How does an antibody grip a surface that mixes exposed backbone, greasy side chains and charged groups? That is the problem posed by this site on a bacterial PIN domain-containing protein, where a loop runs beside helices.

Target: MRALLDTHVFLWLQTVPERLGAHLDMLADPQTELLVSAASSWEIAVKYALGRLPLPESPERWTPERIRAIGAQPISIEHGHVLAVAALPRLHRDPFDRVLVAQALVLDATLTTADEVLTRYPARTLLVGGRA

Starting antibody Fv: VH: QVQLVQSGAEVKKPGASVKVSCKAFGYTFTNRQIHWVRQAPGQGLEWVGWIRPSDGATNYAQKFQGRVTMTRDTSISTAYMELSRLRSDDTAVYYCARDAEFELRLPIWGQGTMVTVSS VL: DIQMTQSPSSVSASVGDRVTIACRASESVDDDLNWYQQRPGKAPQLLIFAAWWLQSGVPSRFSGSGSGTDFTLTINSLQPEDFATYYCQQDDIFPLTFGGGTKLEIK

Every structure and binding effect described here is computed, and none is measured in a laboratory. H: and L: mark the antibody's heavy and light chains, each numbered sequentially, and unprefixed residues belong to the target. Each round mutates the incumbent, the best design so far.

Q: What is the expected binding outcome of H:L104->H/L:F94->H?

A: Probably diminished binding, so the start remains the incumbent. H:L104 in CDR-H3 rests against target R52 and P54, while L:F94 in CDR-L3 covers G51 and R52. The variant cannot be placed reliably. Polar histidines may suit this loop poorly, though neither mutation is tested alone.

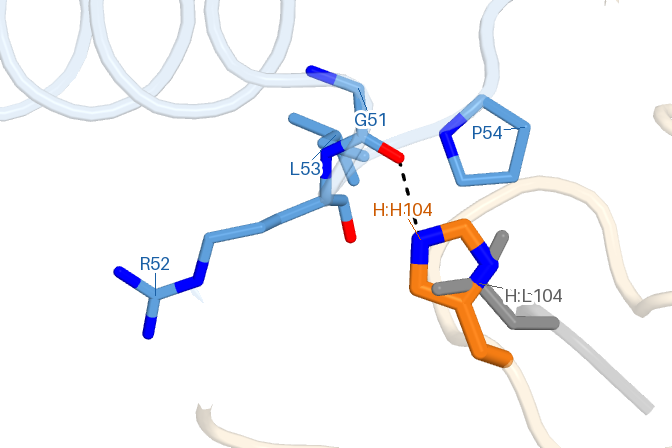
H:L104->H beside target G51, R52, L53 and P54, with the old side chain gray, the new one orange and the target blue. The close-ups each come from a single predicted structure, whose polar contacts are dashed; some don't hold up in repeat predictions, and the text doesn't count them.

Q: Is H:F102->I predicted to raise binding?

A: It is, and the mutation is kept. At this CDR-H3 position, phenylalanine touches target L11, T15, L53, L55 and W62. Isoleucine retains L11 and L53, along with a backbone-to-backbone hydrogen bond to P54. Since it gains with fewer contacts, the smaller branched side chain may fit this hydrophobic patch more comfortably.

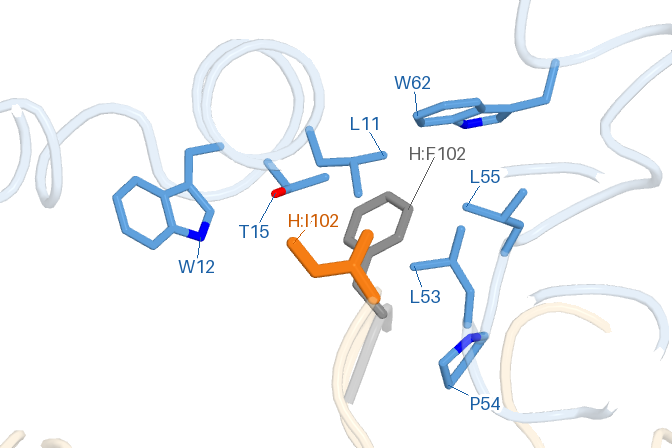
H:F102->I among target L11, T15, L53, P54, L55 and W62.

Q: Does H:E101->M leave modelled binding intact?

A: Yes, essentially untouched, and the incumbent stays. The CDR-H3 glutamate touches target T15. Methionine also reaches P56 and W62, and H:W50 picks up target L50, but the extra contact brings no clear benefit.

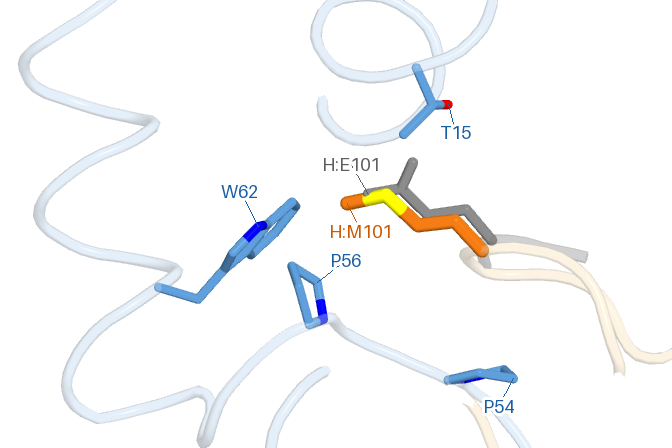
H:E101->M near target T15, P56 and W62.

Q: Does the H:A100->F variant retain less predicted affinity than the incumbent?

A: Yes, far less, and it is dropped. This CDR-H3 alanine only grazes target P54, and phenylalanine leaves no dependable model of the complex. There is probably no room for a ring.

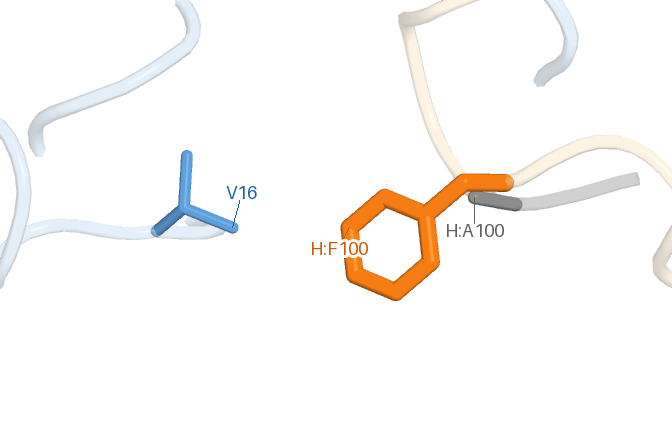
H:A100->F with target V16.

Q: What is the expected binding outcome of H:Q33->Y?

A: Probably greatly diminished binding, so glutamine stays. From CDR-H1 it hydrogen-bonds to the backbone of target G51 and lies against G51 and P54. The variant's placement is uncertain, but a bulky, rigid tyrosine likely cannot reproduce that bond.

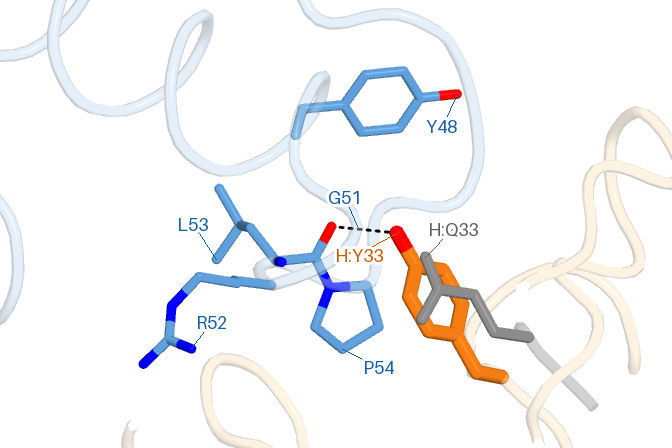
H:Q33->Y beside target Y48, G51 and P54.

Q: Does H:N31->M/H:L104->F raise computed binding?

A: It doesn't; it lowers it sharply, and neither mutation is kept. H:N31 in CDR-H1 contacts target P56, and H:L104 contacts R52 and P54. No trustworthy bound structure emerges afterward. Phenylalanine may crowd the target loop, though methionine could share the blame.

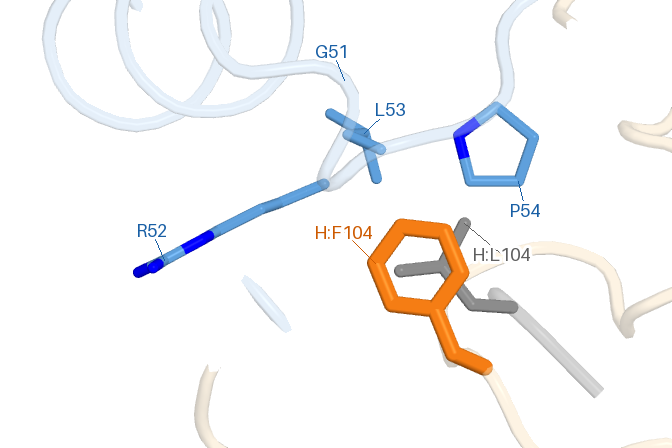
H:L104->F beside target G51, R52, L53 and P54.

Q: Does L:D31->E leave predicted binding intact?

A: Yes, about the same, so the incumbent stands. The CDR-L1 aspartate forms a salt bridge with target R131, whereas the longer glutamate finds no lasting partner. That bridge apparently contributes little.

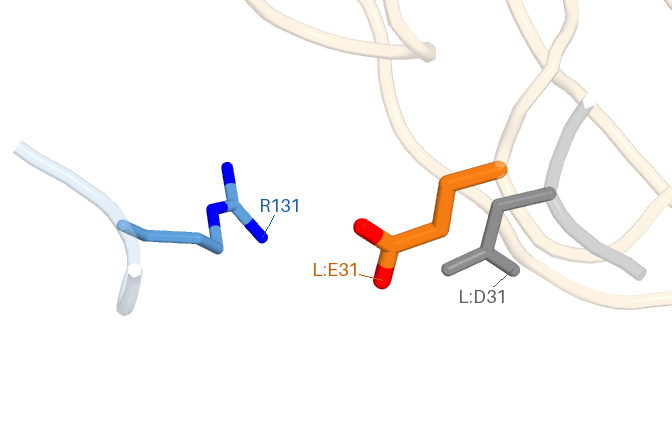
L:D31->E with target R131.

Q: Does the H:N31->T variant retain less modelled affinity than the incumbent?

A: No, it holds more and takes over. Both side chains meet target P56, and H:E101 now touches that proline too. Threonine's branched shape and methyl group may suit the nonpolar ring better than an amide does.

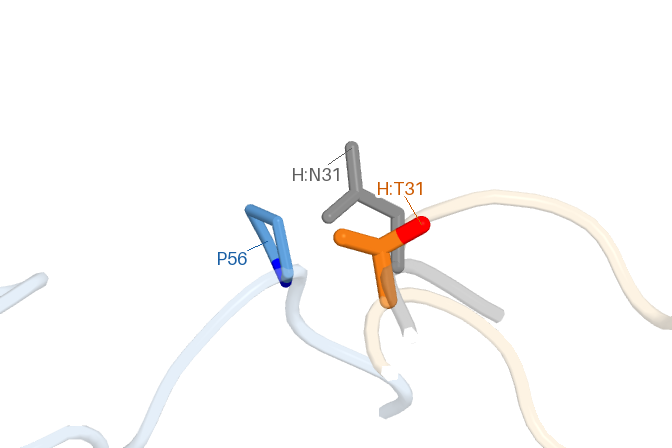
H:N31->T beside target P56.

Q: What is the expected binding outcome of H:T31->N/L:W53->Y?

A: Probably diminished binding, and the pair is set aside. H:N31 still touches target P56, but restoring it undoes the previous gain. In CDR-L2, tryptophan spans target E18 and R19, while the smaller tyrosine reaches only R19. The reversal alone could explain the drop, so tyrosine's effect is unclear.

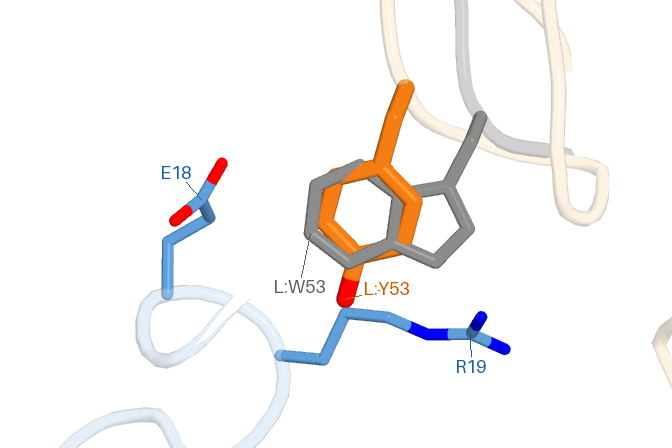
L:W53->Y beside target E18 and R19.

Q: Is H:E103->F/L:W52->L predicted to raise binding?

A: It isn't; it lowers it greatly, and the incumbent stays. H:E103 in CDR-H3 forms a salt bridge with target R19, and L:W52 in CDR-L2 lies against R131. The variant has no convincing placement. Losing the charge pair, the broad aromatic face or both may be responsible.

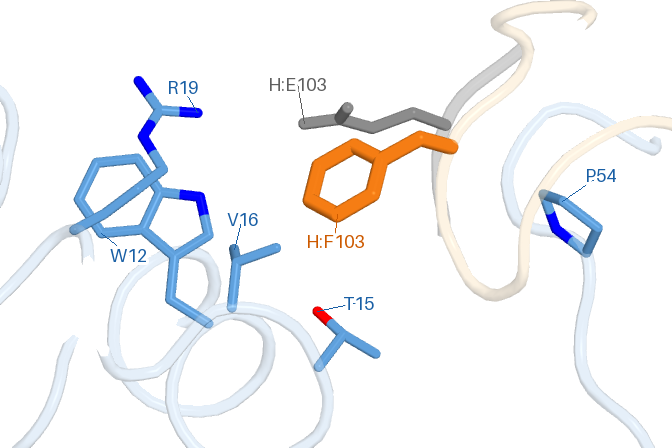
H:E103->F near target W12, T15, V16 and R19.

Q: Does H:E101->F leave computed binding intact?

A: No, it impairs it, so glutamate remains. Glutamate touches target T15 and P56, and phenylalanine adds Q14, L55 and W62. These contacts do not explain the loss. Because flexible methionine is tolerated here, the rigid ring may introduce strain.

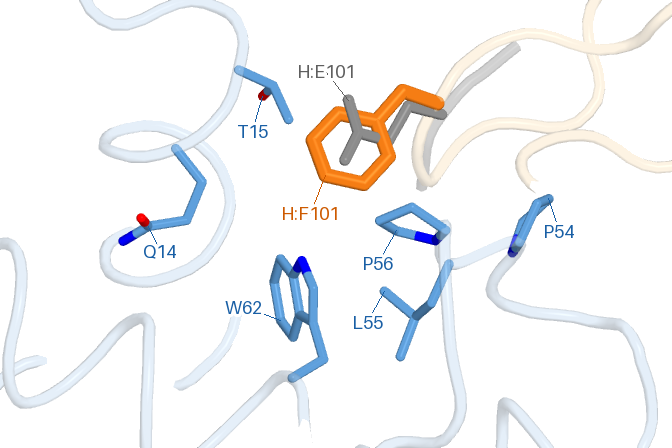
H:E101->F among target Q14, T15, L55, P56 and W62.

Q: Does the H:L104->F/L:A50->L variant retain less predicted affinity than the incumbent?

A: Yes, much less, and it is discarded. H:L104 sits against target R52 and P54, while L:A50 in CDR-L2 just brushes R19. With both enlarged, the complex cannot be modelled reliably. Both pairs containing H:L104->F fare badly, which casts suspicion on it without isolating it.

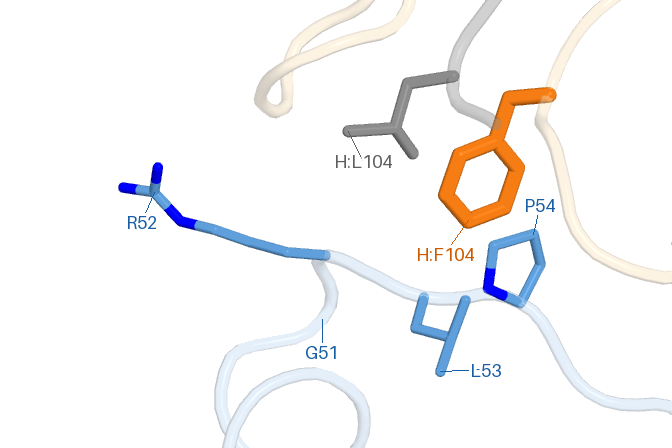
H:L104->F with target G51, R52, L53 and P54.

Q: What is the expected binding outcome of H:T58->S/L:I93->E?

A: Probably improved binding, and both mutations carry forward. The CDR-H2 position makes no stable target contact with either side chain. In CDR-L3, isoleucine skims target R52, and glutamate has no persistent partner. Elsewhere, H:R52 gains a hydrogen bond to target Y48. The benefit may be indirect, through loop adjustment or glutamate's attraction to target R52, and neither mutation can claim it alone.

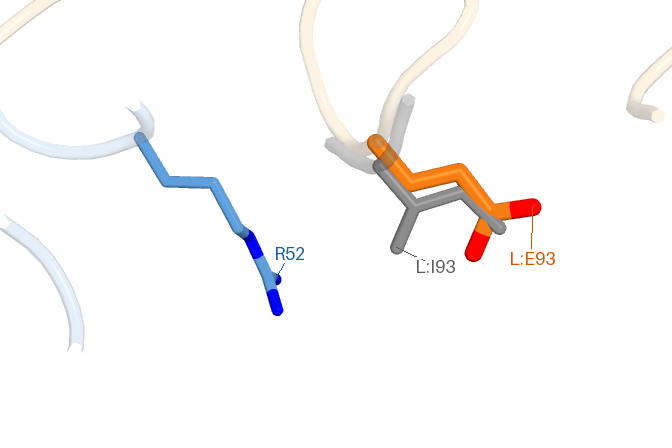
L:I93->E near target R52.

Q: Does H:D99->N/L:F49->Y raise modelled binding?

A: It does, and this variant becomes the incumbent. In CDR-H3, asparagine keeps aspartate's contact with target P54, while the framework tyrosine touches R19 more lightly than phenylalanine does. H:I102 trades target L11 for L55, P56 and W62. H:Q33 stops packing against G51, and H:E101 leaves P56. A neutral amide may be easier to bury beside proline, but the two mutations are not separated.

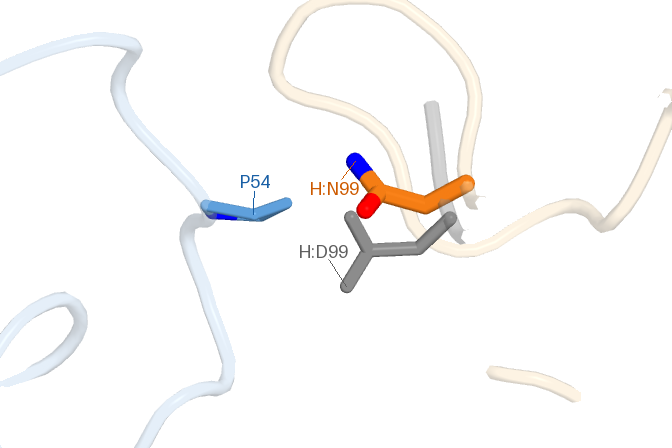
H:D99->N beside target P54.

Q: Does H:T31->S/H:I102->L leave predicted binding intact?

A: Yes, essentially untouched, and the incumbent is retained. Serine keeps threonine's contact with target P56. Leucine keeps T15, L55 and W62, gains Q14 and loses L53 and P56. Both conservative changes seem tolerated, although opposing effects could cancel.

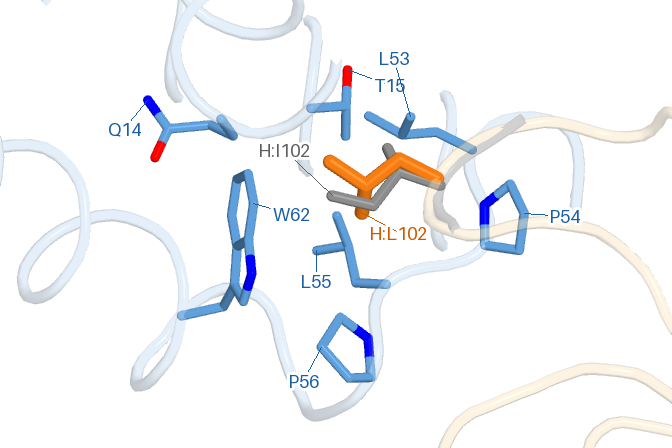
H:I102->L among target Q14, T15, L53, L55, P56 and W62.

The best design of the series carries H:N31->T/H:T58->S/H:D99->N/H:F102->I/L:F49->Y/L:I93->E. Its predicted binding is far better than the start's, and its interface is modelled with confidence.

Final Fv: VH: QVQLVQSGAEVKKPGASVKVSCKAFGYTFTTRQIHWVRQAPGQGLEWVGWIRPSDGASNYAQKFQGRVTMTRDTSISTAYMELSRLRSDDTAVYYCARNAEIELRLPIWGQGTMVTVSS VL: DIQMTQSPSSVSASVGDRVTIACRASESVDDDLNWYQQRPGKAPQLLIYAAWWLQSGVPSRFSGSGSGTDFTLTINSLQPEDFATYYCQQDDEFPLTFGGGTKLEIK

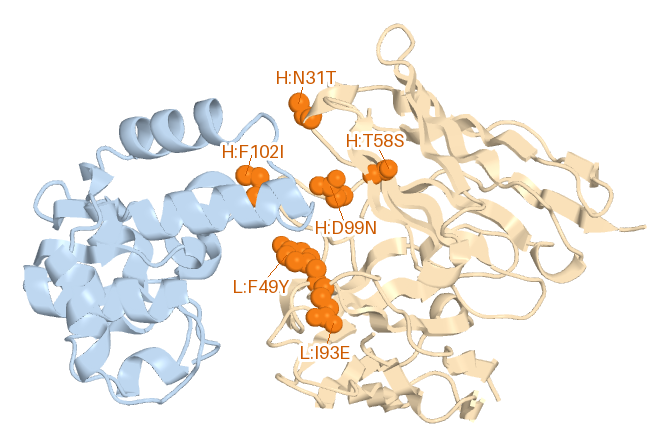
The final complex, with the target pale blue, the binder pale orange and side chains that differ from the start as orange spheres.

The predictions favor a binder that grips the target loop from G51 to P56 through backbone hydrogen bonds and close packing. H:Q33 and H:R52 bond to the backbones of target G51 and Y48, and L:D92 makes a backbone hydrogen bond with target R52. H:W50, L:F94 and H:L104 provide nonpolar cover. The patch around target L53, L55 and W62 prefers an aliphatic side chain such as H:I102. Small H:T31 suits P56, and neutral H:N99, tested only alongside L:Y49, sits on P54. At target R19, the favored design keeps acidic H:E103 and aromatic L:W53, with L:W52 against R131.

The predictions disfavor aromatic rings in place of H:Q33, H:A100 or H:E101 and, on the evidence of paired mutations only, replacing H:L104 or H:E103. At this site, fit appears to matter more than added contact.